Reading a nanobody interface on an RNA helicase

A single leucine stands out on a glycine-rich helix of our target, an ATP-dependent RNA helicase from Gammaproteobacteria. The starting nanobody gathers nonpolar side chains from its CDR3 loop around that leucine, while CDR1 and CDR2 reach the backbone and acidic residues nearby. Every structure and every verdict on binding here comes from computation, with nothing measured.

Target: MRPARQPLLPLAAEMATLCIDGGKKAKMRPGDILGALTGDIGLDGADIGKINVHPMHVYVAVRQAVAQKACKQLQNGKIKGKSCRVRLLK

Starting nanobody: QVQLVESGGALVQPGGSLRLSCAASGRTSFSYPVRWYRQAPGKEREWVAYINLDNGRTLYEDSVKGRFTISRDDARNTVYLQMNSLKPEDTAVYYCAALALEDNIPRGYWGQGTQVTVSS

Folding the sequences together gives this model.
Amino acid sequence: MRPARQPLLPLAAEMATLCIDGGKKAKMRPGDILGALTGDIGLDGADIGKINVHPMHVYVAVRQAVAQKACKQLQNGKIKGKSCRVRLLK
Amino acid sequence: QVQLVESGGALVQPGGSLRLSCAASGRTSFSYPVRWYRQAPGKEREWVAYINLDNGRTLYEDSVKGRFTISRDDARNTVYLQMNSLKPEDTAVYYCAALALEDNIPRGYWGQGTQVTVSS
């Protein structure tokens, strides 16, 4: 088993973008998003790319293979104790 | 960067208990989750337990629920796996794994592993 110190972003892998309503105005930080995705939803860190937090939205890259699961399960869950709209961008 | 070191693995009889430690050093993210995995010889690595260091939520693989407990000690920057009612099928190398954000990109880190052997 090798140490997992390397970046987990795969080359040539298809990524999709989730858009999560909230952003900085909702006090969302990149770690809040990572925790939500890797907790009850159960995504591996290798499935998750860059997390960009804007004033009203968060954009997070996820592997295409898990994008639908992540979107659906985030919509059914909470971030910072609040339900959030989540959509998958084309 | 984060470095992880597992310890506490030992030889123990069935029904016994062990507490594994996963100590983190270096730059530590308040939001990185920690997971325990195990791998028996000739088998694939399997997930065992999870703790979110930001909110304290824990999750367990079904076969260890009620027997294993993951916890943390923030003062020592350490995550523990308390293993009770150990069975021969729990024999494996146990690894802790953590995620940290570097430039808002999750990066995975693993420890070297600690051997747990449950045998008469």
């Amino acid at each position: 088993m090798r140490p997992a110190r390397q970046p987990l972003l795969p080359l040539a892998a298809e990524m999709a973008t989730l858009c999560i309503d909230g952003g900085k105005k909702a006090k969302m930080r990149p770690g809040d998003i990572l925790g939500a995705l890797t907790g009850d939803i159960g995504l591996d860190g290798a499935d998750i790319g860059k997390i960009n937090v804007h004033p009203m939205h968060v954009y997070v890259a996820v592997r295409q293979a898990v994008a639908q699961k992540a979107c659906k399960q985030l919509q059914n869950g909470k971030i910072k104790g609040k339900s959030c709209r989540v959509r998958l961008l084309k | 960067q984060v470095q992880l070191v597992e310890s506490g693995g030992a030889l123990v009889q069935p029904g016994g208990s062990l507490r594994l430690s996963c100590a983190a050093s270096g730059r530590t993210s308040f939001s990185y989750p920690v997971r325990w995995y195990r791998q028996a010889p000739g088998k694939e690595r399997e997930w065992v337990a999870y703790i979110n260091l930001d909110n304290g939520r824990t999750l367990y693989e079904d076969s260890v629920k009620g027997r294993f407990t993951i916890s943390r000690d923030d003062a020592r920057n350490t995550v523990y796996l308390q293993m009770n009612s150990l069975k021969p099928e729990d024999t494996a190398v146990y690894y802790c794994a953590a995620l940290a954000l570097e430039d808002n990109i999750p990066r995975g880190y693993w420890g070297q592993g600690t051997q747990v052997t449950v045998s008469s």

Residues are numbered sequentially along each chain, without an antibody numbering scheme. Each design mutates the current lead, initially the starting nanobody, and is compared with it.

Variant P106T shows a predicted loss in affinity. The binder's P106, in CDR3, rests against target L34, that helix leucine, and I48. With threonine there is no reliable bound structure, perhaps because proline both stiffens the loop and fits this nonpolar patch.

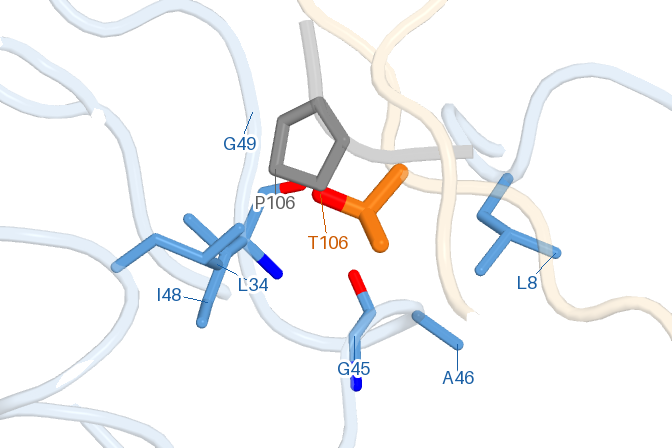
P106T overlaid on the earlier pose near target L34 and I48, with the old side chain gray, the new one orange and target residues blue. These views use one predicted model apiece and draw its polar contacts as dashes; a bond that most other predictions lack is treated as absent in the text.

Introducing N104I into CDR3 decreases the computed affinity. The asparagine touches target P30 and K50, and its backbone hydrogen-bonds to that of target I51. Isoleucine leaves the binder's placement uncertain; its branched side chain may disfavor the loop shape that this pairing needs.

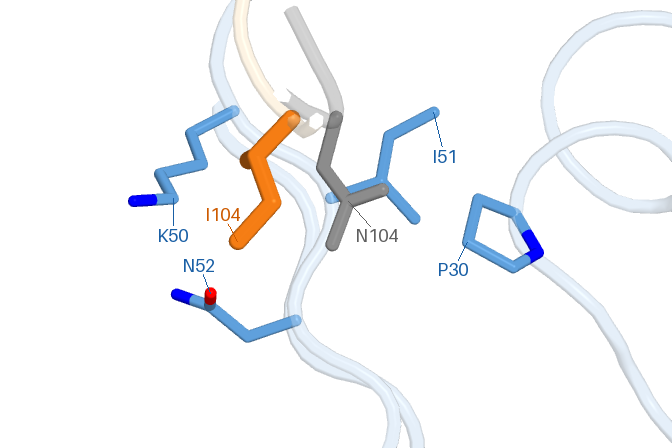
N104I overlaid on the earlier pose, beside target P30, K50 and I51.

With L99A, the binder is expected to bind less strongly. This CDR3 leucine spans target L34, T38 and G45. Alanine is probably too short to cover that surface, and no convincing complex emerges.

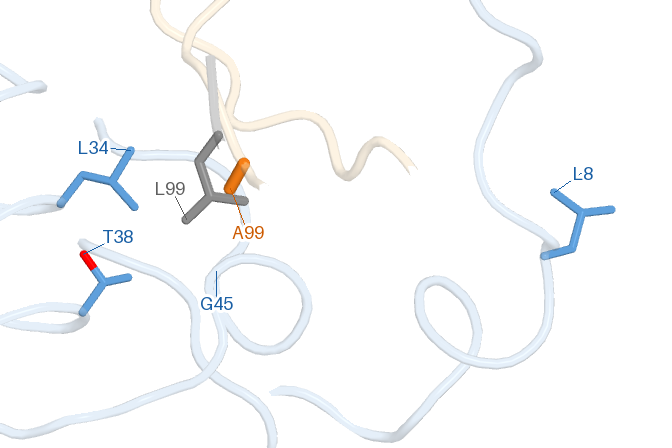
L99A beside target L34, T38 and G45.

When R107M is introduced, the modelled complex is weaker. The CDR3 arginine only grazes target R5, so its contacts don't explain why the methionine variant cannot be placed reliably.

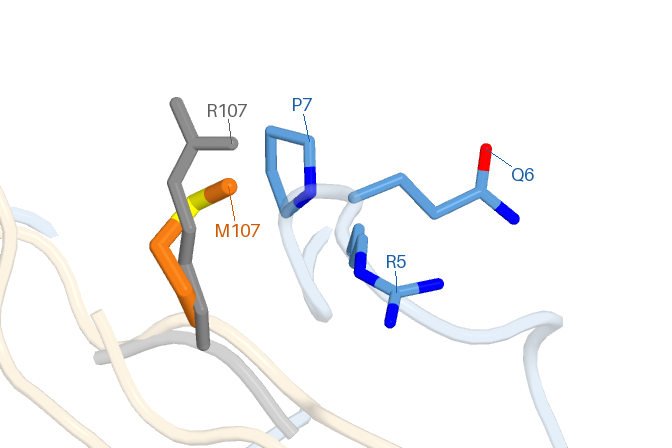
R107M near target R5, Q6 and P7.

Variant Y50N shows essentially no change in predicted affinity and is not kept. The CDR2 tyrosine lies against target G39 and hydrogen-bonds to its backbone. Asparagine keeps the bond but loses the packing. New contacts may compensate, including bonds from binder R35 and N52 to the target backbone.

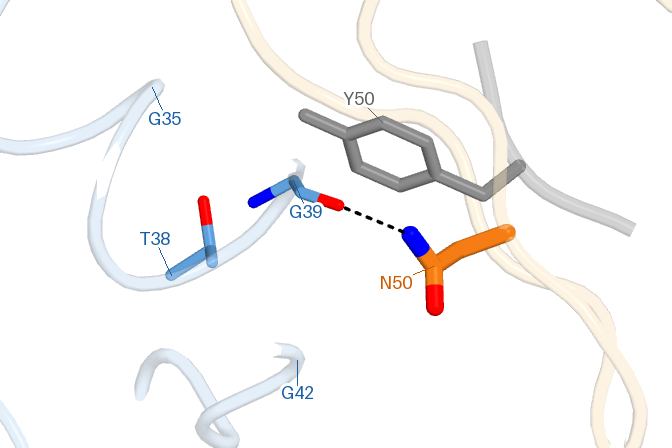
Y50N beside target G35, T38 and G39.

Introducing P106Y decreases the predicted affinity. Where proline nestles against target L34 and I48, tyrosine yields no trustworthy complex. Its large ring may fit poorly, and like threonine it lacks proline's hold on the loop backbone.

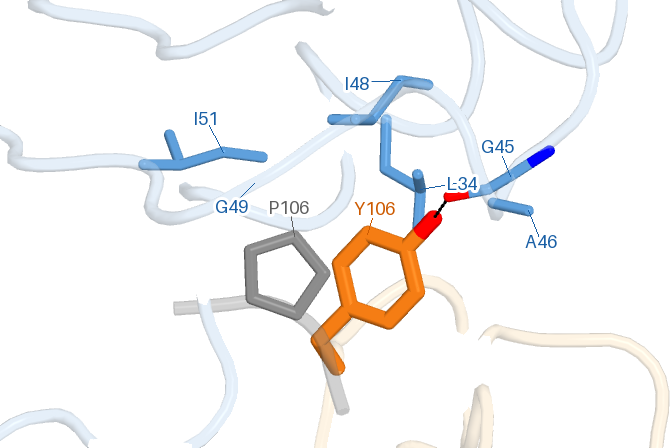
P106Y near target L34, I48 and G49.

With R57T, the binder is expected to bind far more strongly, and this design becomes the current lead. The CDR2 arginine forms a salt bridge with target D40, whereas threonine makes no lasting contact. The binder shifts, however: its R35 gains a salt bridge with target D44, its P33 reaches target L34, and its Y50 bonds to target T38, which binder L99 no longer touches. The long arginine may have held the whole interface in a less favorable position.

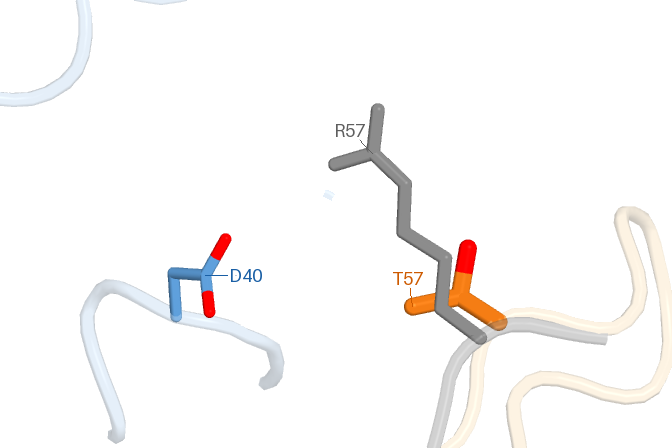
R57T near target D40.

When Y50S is introduced, the modelled complex is far weaker. In the current lead, the tyrosine covers target T38 and G39 and hydrogen-bonds to T38 and the backbone of G35 and G39. Serine holds none of these, the binder moves, and its L59 leaves target G39. Since asparagine is tolerated in the starting design, reaching the backbone may matter more than having a ring.

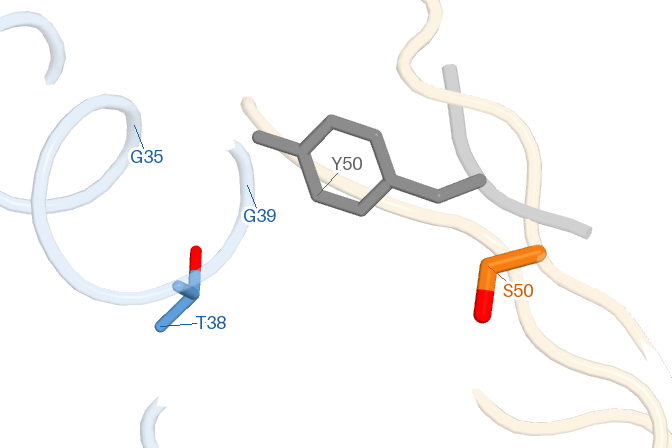
Y50S beside target G35, T38 and G39.

Variant I105V shows about the same predicted affinity, and the current lead stays. Both side chains lean on target K50 from CDR3, so isoleucine's extra carbon seems dispensable.

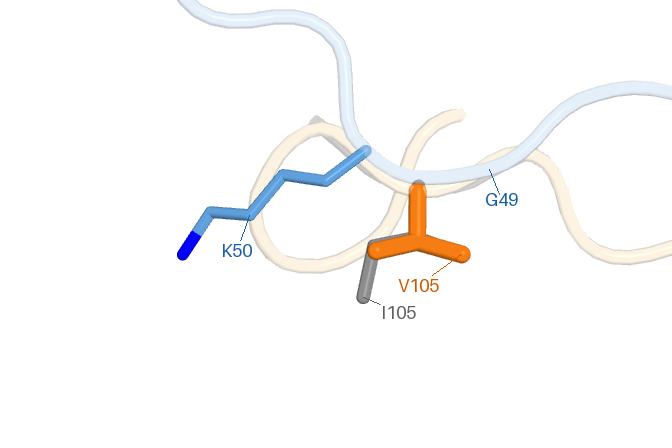
I105V next to target G49 and K50.

Introducing S31I lowers the computed affinity. The CDR1 serine just brushes target G31, and isoleucine finds no stable partner. The contacts offer little explanation.

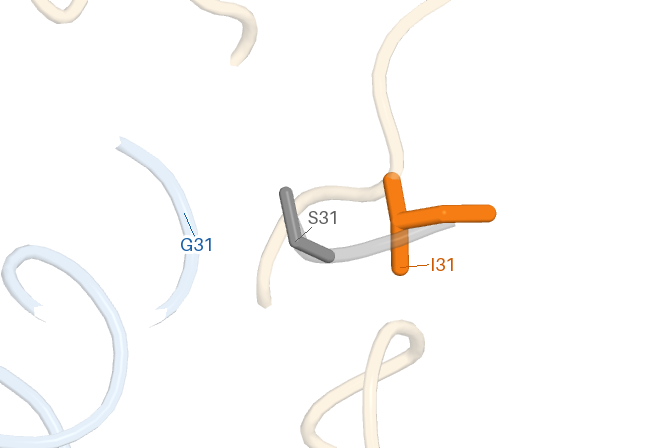
S31I near target G31.

With R35S/D103Q, the binder is expected to bind far less strongly. Binder R35, in CDR1, bonds to the backbone of target T38 and L43 and pairs with D44, while binder D103, in CDR3, only skims target K50. The double mutant has no dependable bound structure. Losing arginine's reach and charge is the likelier cause, but neither mutation is tested alone.

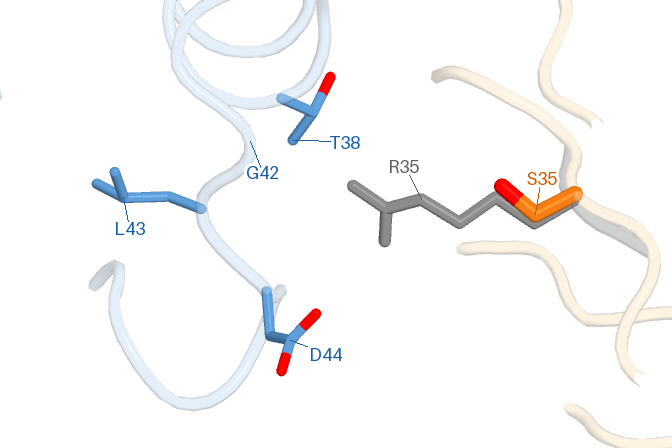
R35S overlaid on the earlier pose, near target T38, L43 and D44.

When Y32V/D54L is introduced, the modelled complex is tighter, and both mutations join R57T in the current lead. In CDR1, valine settles against target G31 and L34, where tyrosine has no persistent contact. In CDR2, leucine replaces a negative charge close to the target's equally negative D32 and packs against target R29 and G31. Added packing and relief from repulsion could both help, though their shares cannot be separated.

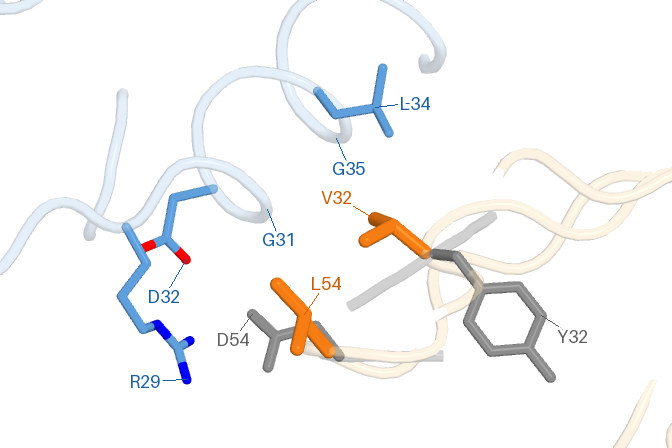
Y32V/D54L beside target R29, G31, D32 and L34.

Variant T57R/N104G shows a large predicted loss in affinity. Arginine restores the salt bridge with target D40, while glycine keeps the backbone bond to target I51 but loses contact with P30. The earlier R57T result casts suspicion on the arginine, though a more flexible CDR3 could also contribute.

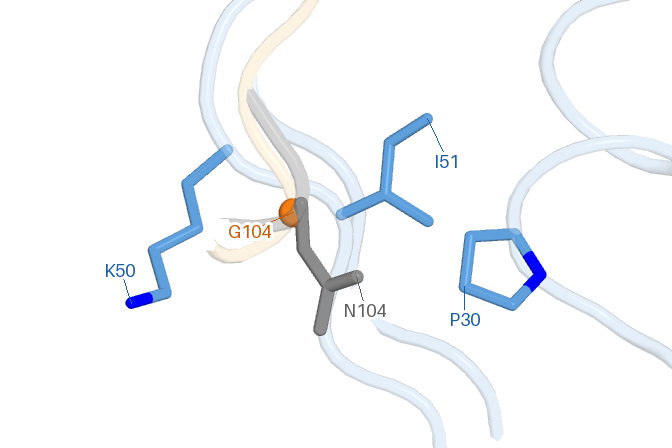
N104G beside target P30, K50 and I51.

Introducing P33S/P106W sharply decreases the computed affinity. Both binder prolines touch target L34, with P33 in CDR1 also meeting target T38, and P106 meeting target I48 and G49. The variant cannot be placed with confidence. Serine may give up packing and tryptophan may crowd the site, so either could be responsible.

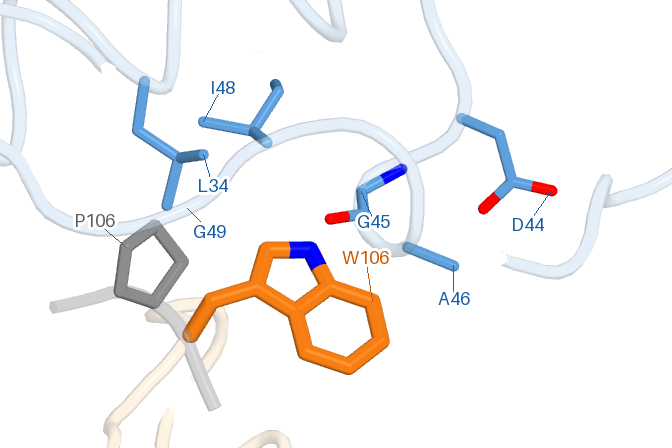
P106W near target L34, I48 and G49.

With S31I, now alongside Y32V/D54L, the binder is expected to bind more strongly, and the mutation joins the current lead. Neither serine nor isoleucine holds a target contact here, although binder L59 gains one with target D40. The mechanism is unclear, but the same mutation scores worse in the previous lead, so its effect appears to depend on its neighbors.

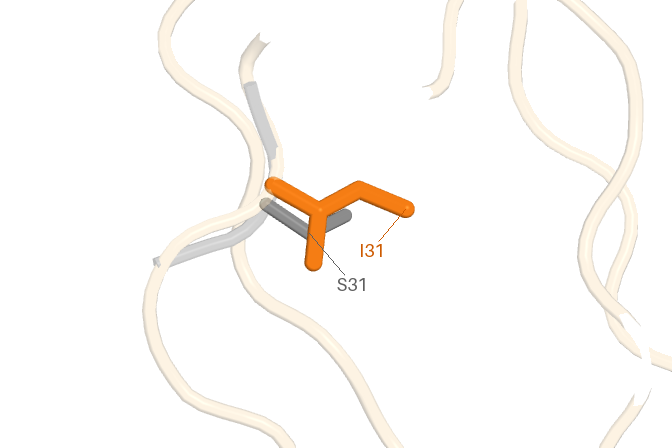
S31I, with no target residue close enough to be drawn.

When P106L is introduced, the modelled complex is far weaker. Leucine still touches target L34 and I48, trading G49 for G45, but binder N104 loses target P30 and binder I105 loses target K50. Nonpolar contact alone seems insufficient: proline probably shapes the loop so that its neighbors can pack too.

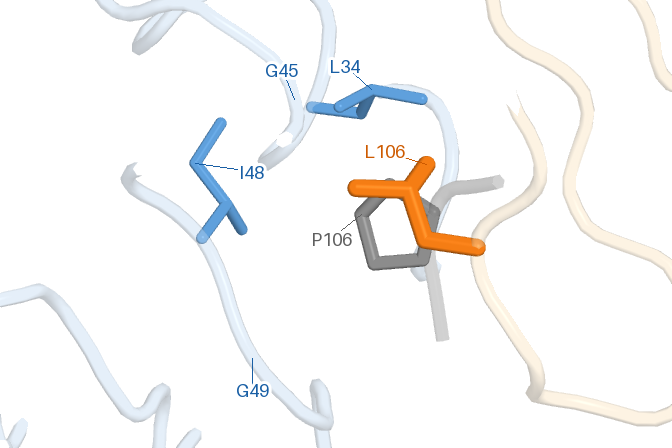
P106L beside target L34, G45, I48 and G49.

The best design overall carries S31I/Y32V/D54L/R57T. It is predicted to bind far better than the start, with a confidently modelled interface.

Final nanobody: QVQLVESGGALVQPGGSLRLSCAASGRTSFIVPVRWYRQAPGKEREWVAYINLLNGTTLYEDSVKGRFTISRDDARNTVYLQMNSLKPEDTAVYYCAALALEDNIPRGYWGQGTQVTVSS

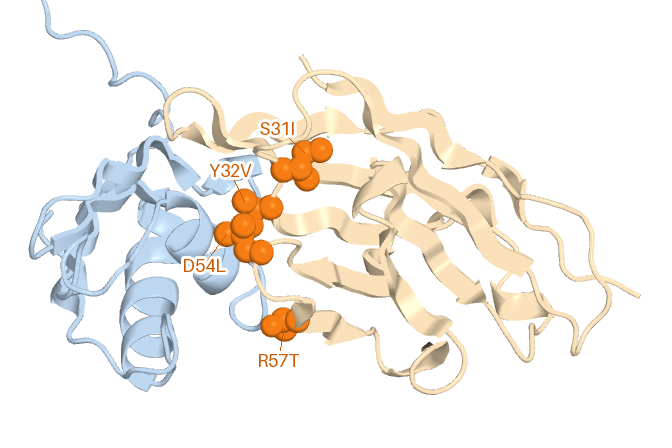
The final complex, with the target pale blue, the binder pale orange and side chains that differ from the start as orange spheres.

For this target, the predictions favor a nonpolar cluster around its L34, built from binder V32, P33, L99, L101 and P106. Position 99 prefers leucine's reach to alanine, and position 106 prefers proline to every replacement tried. Along the target's strand, binder N104 pairs with the backbone of target I51, while either isoleucine or valine at 105 can rest on target K50.

On the polar side, they favor binder R35, which reaches both the target backbone and target D44, and a hydrogen-bonding side chain at 50 long enough to meet target G39. Leucine at 54 is favored together with valine at 32, and isoleucine at 31 only in their company. The things to avoid are shrinking position 50 to serine, disturbing the shape of CDR3, probably placing a negative charge beside target D32, and putting arginine at 57, however attractive its salt bridge looks.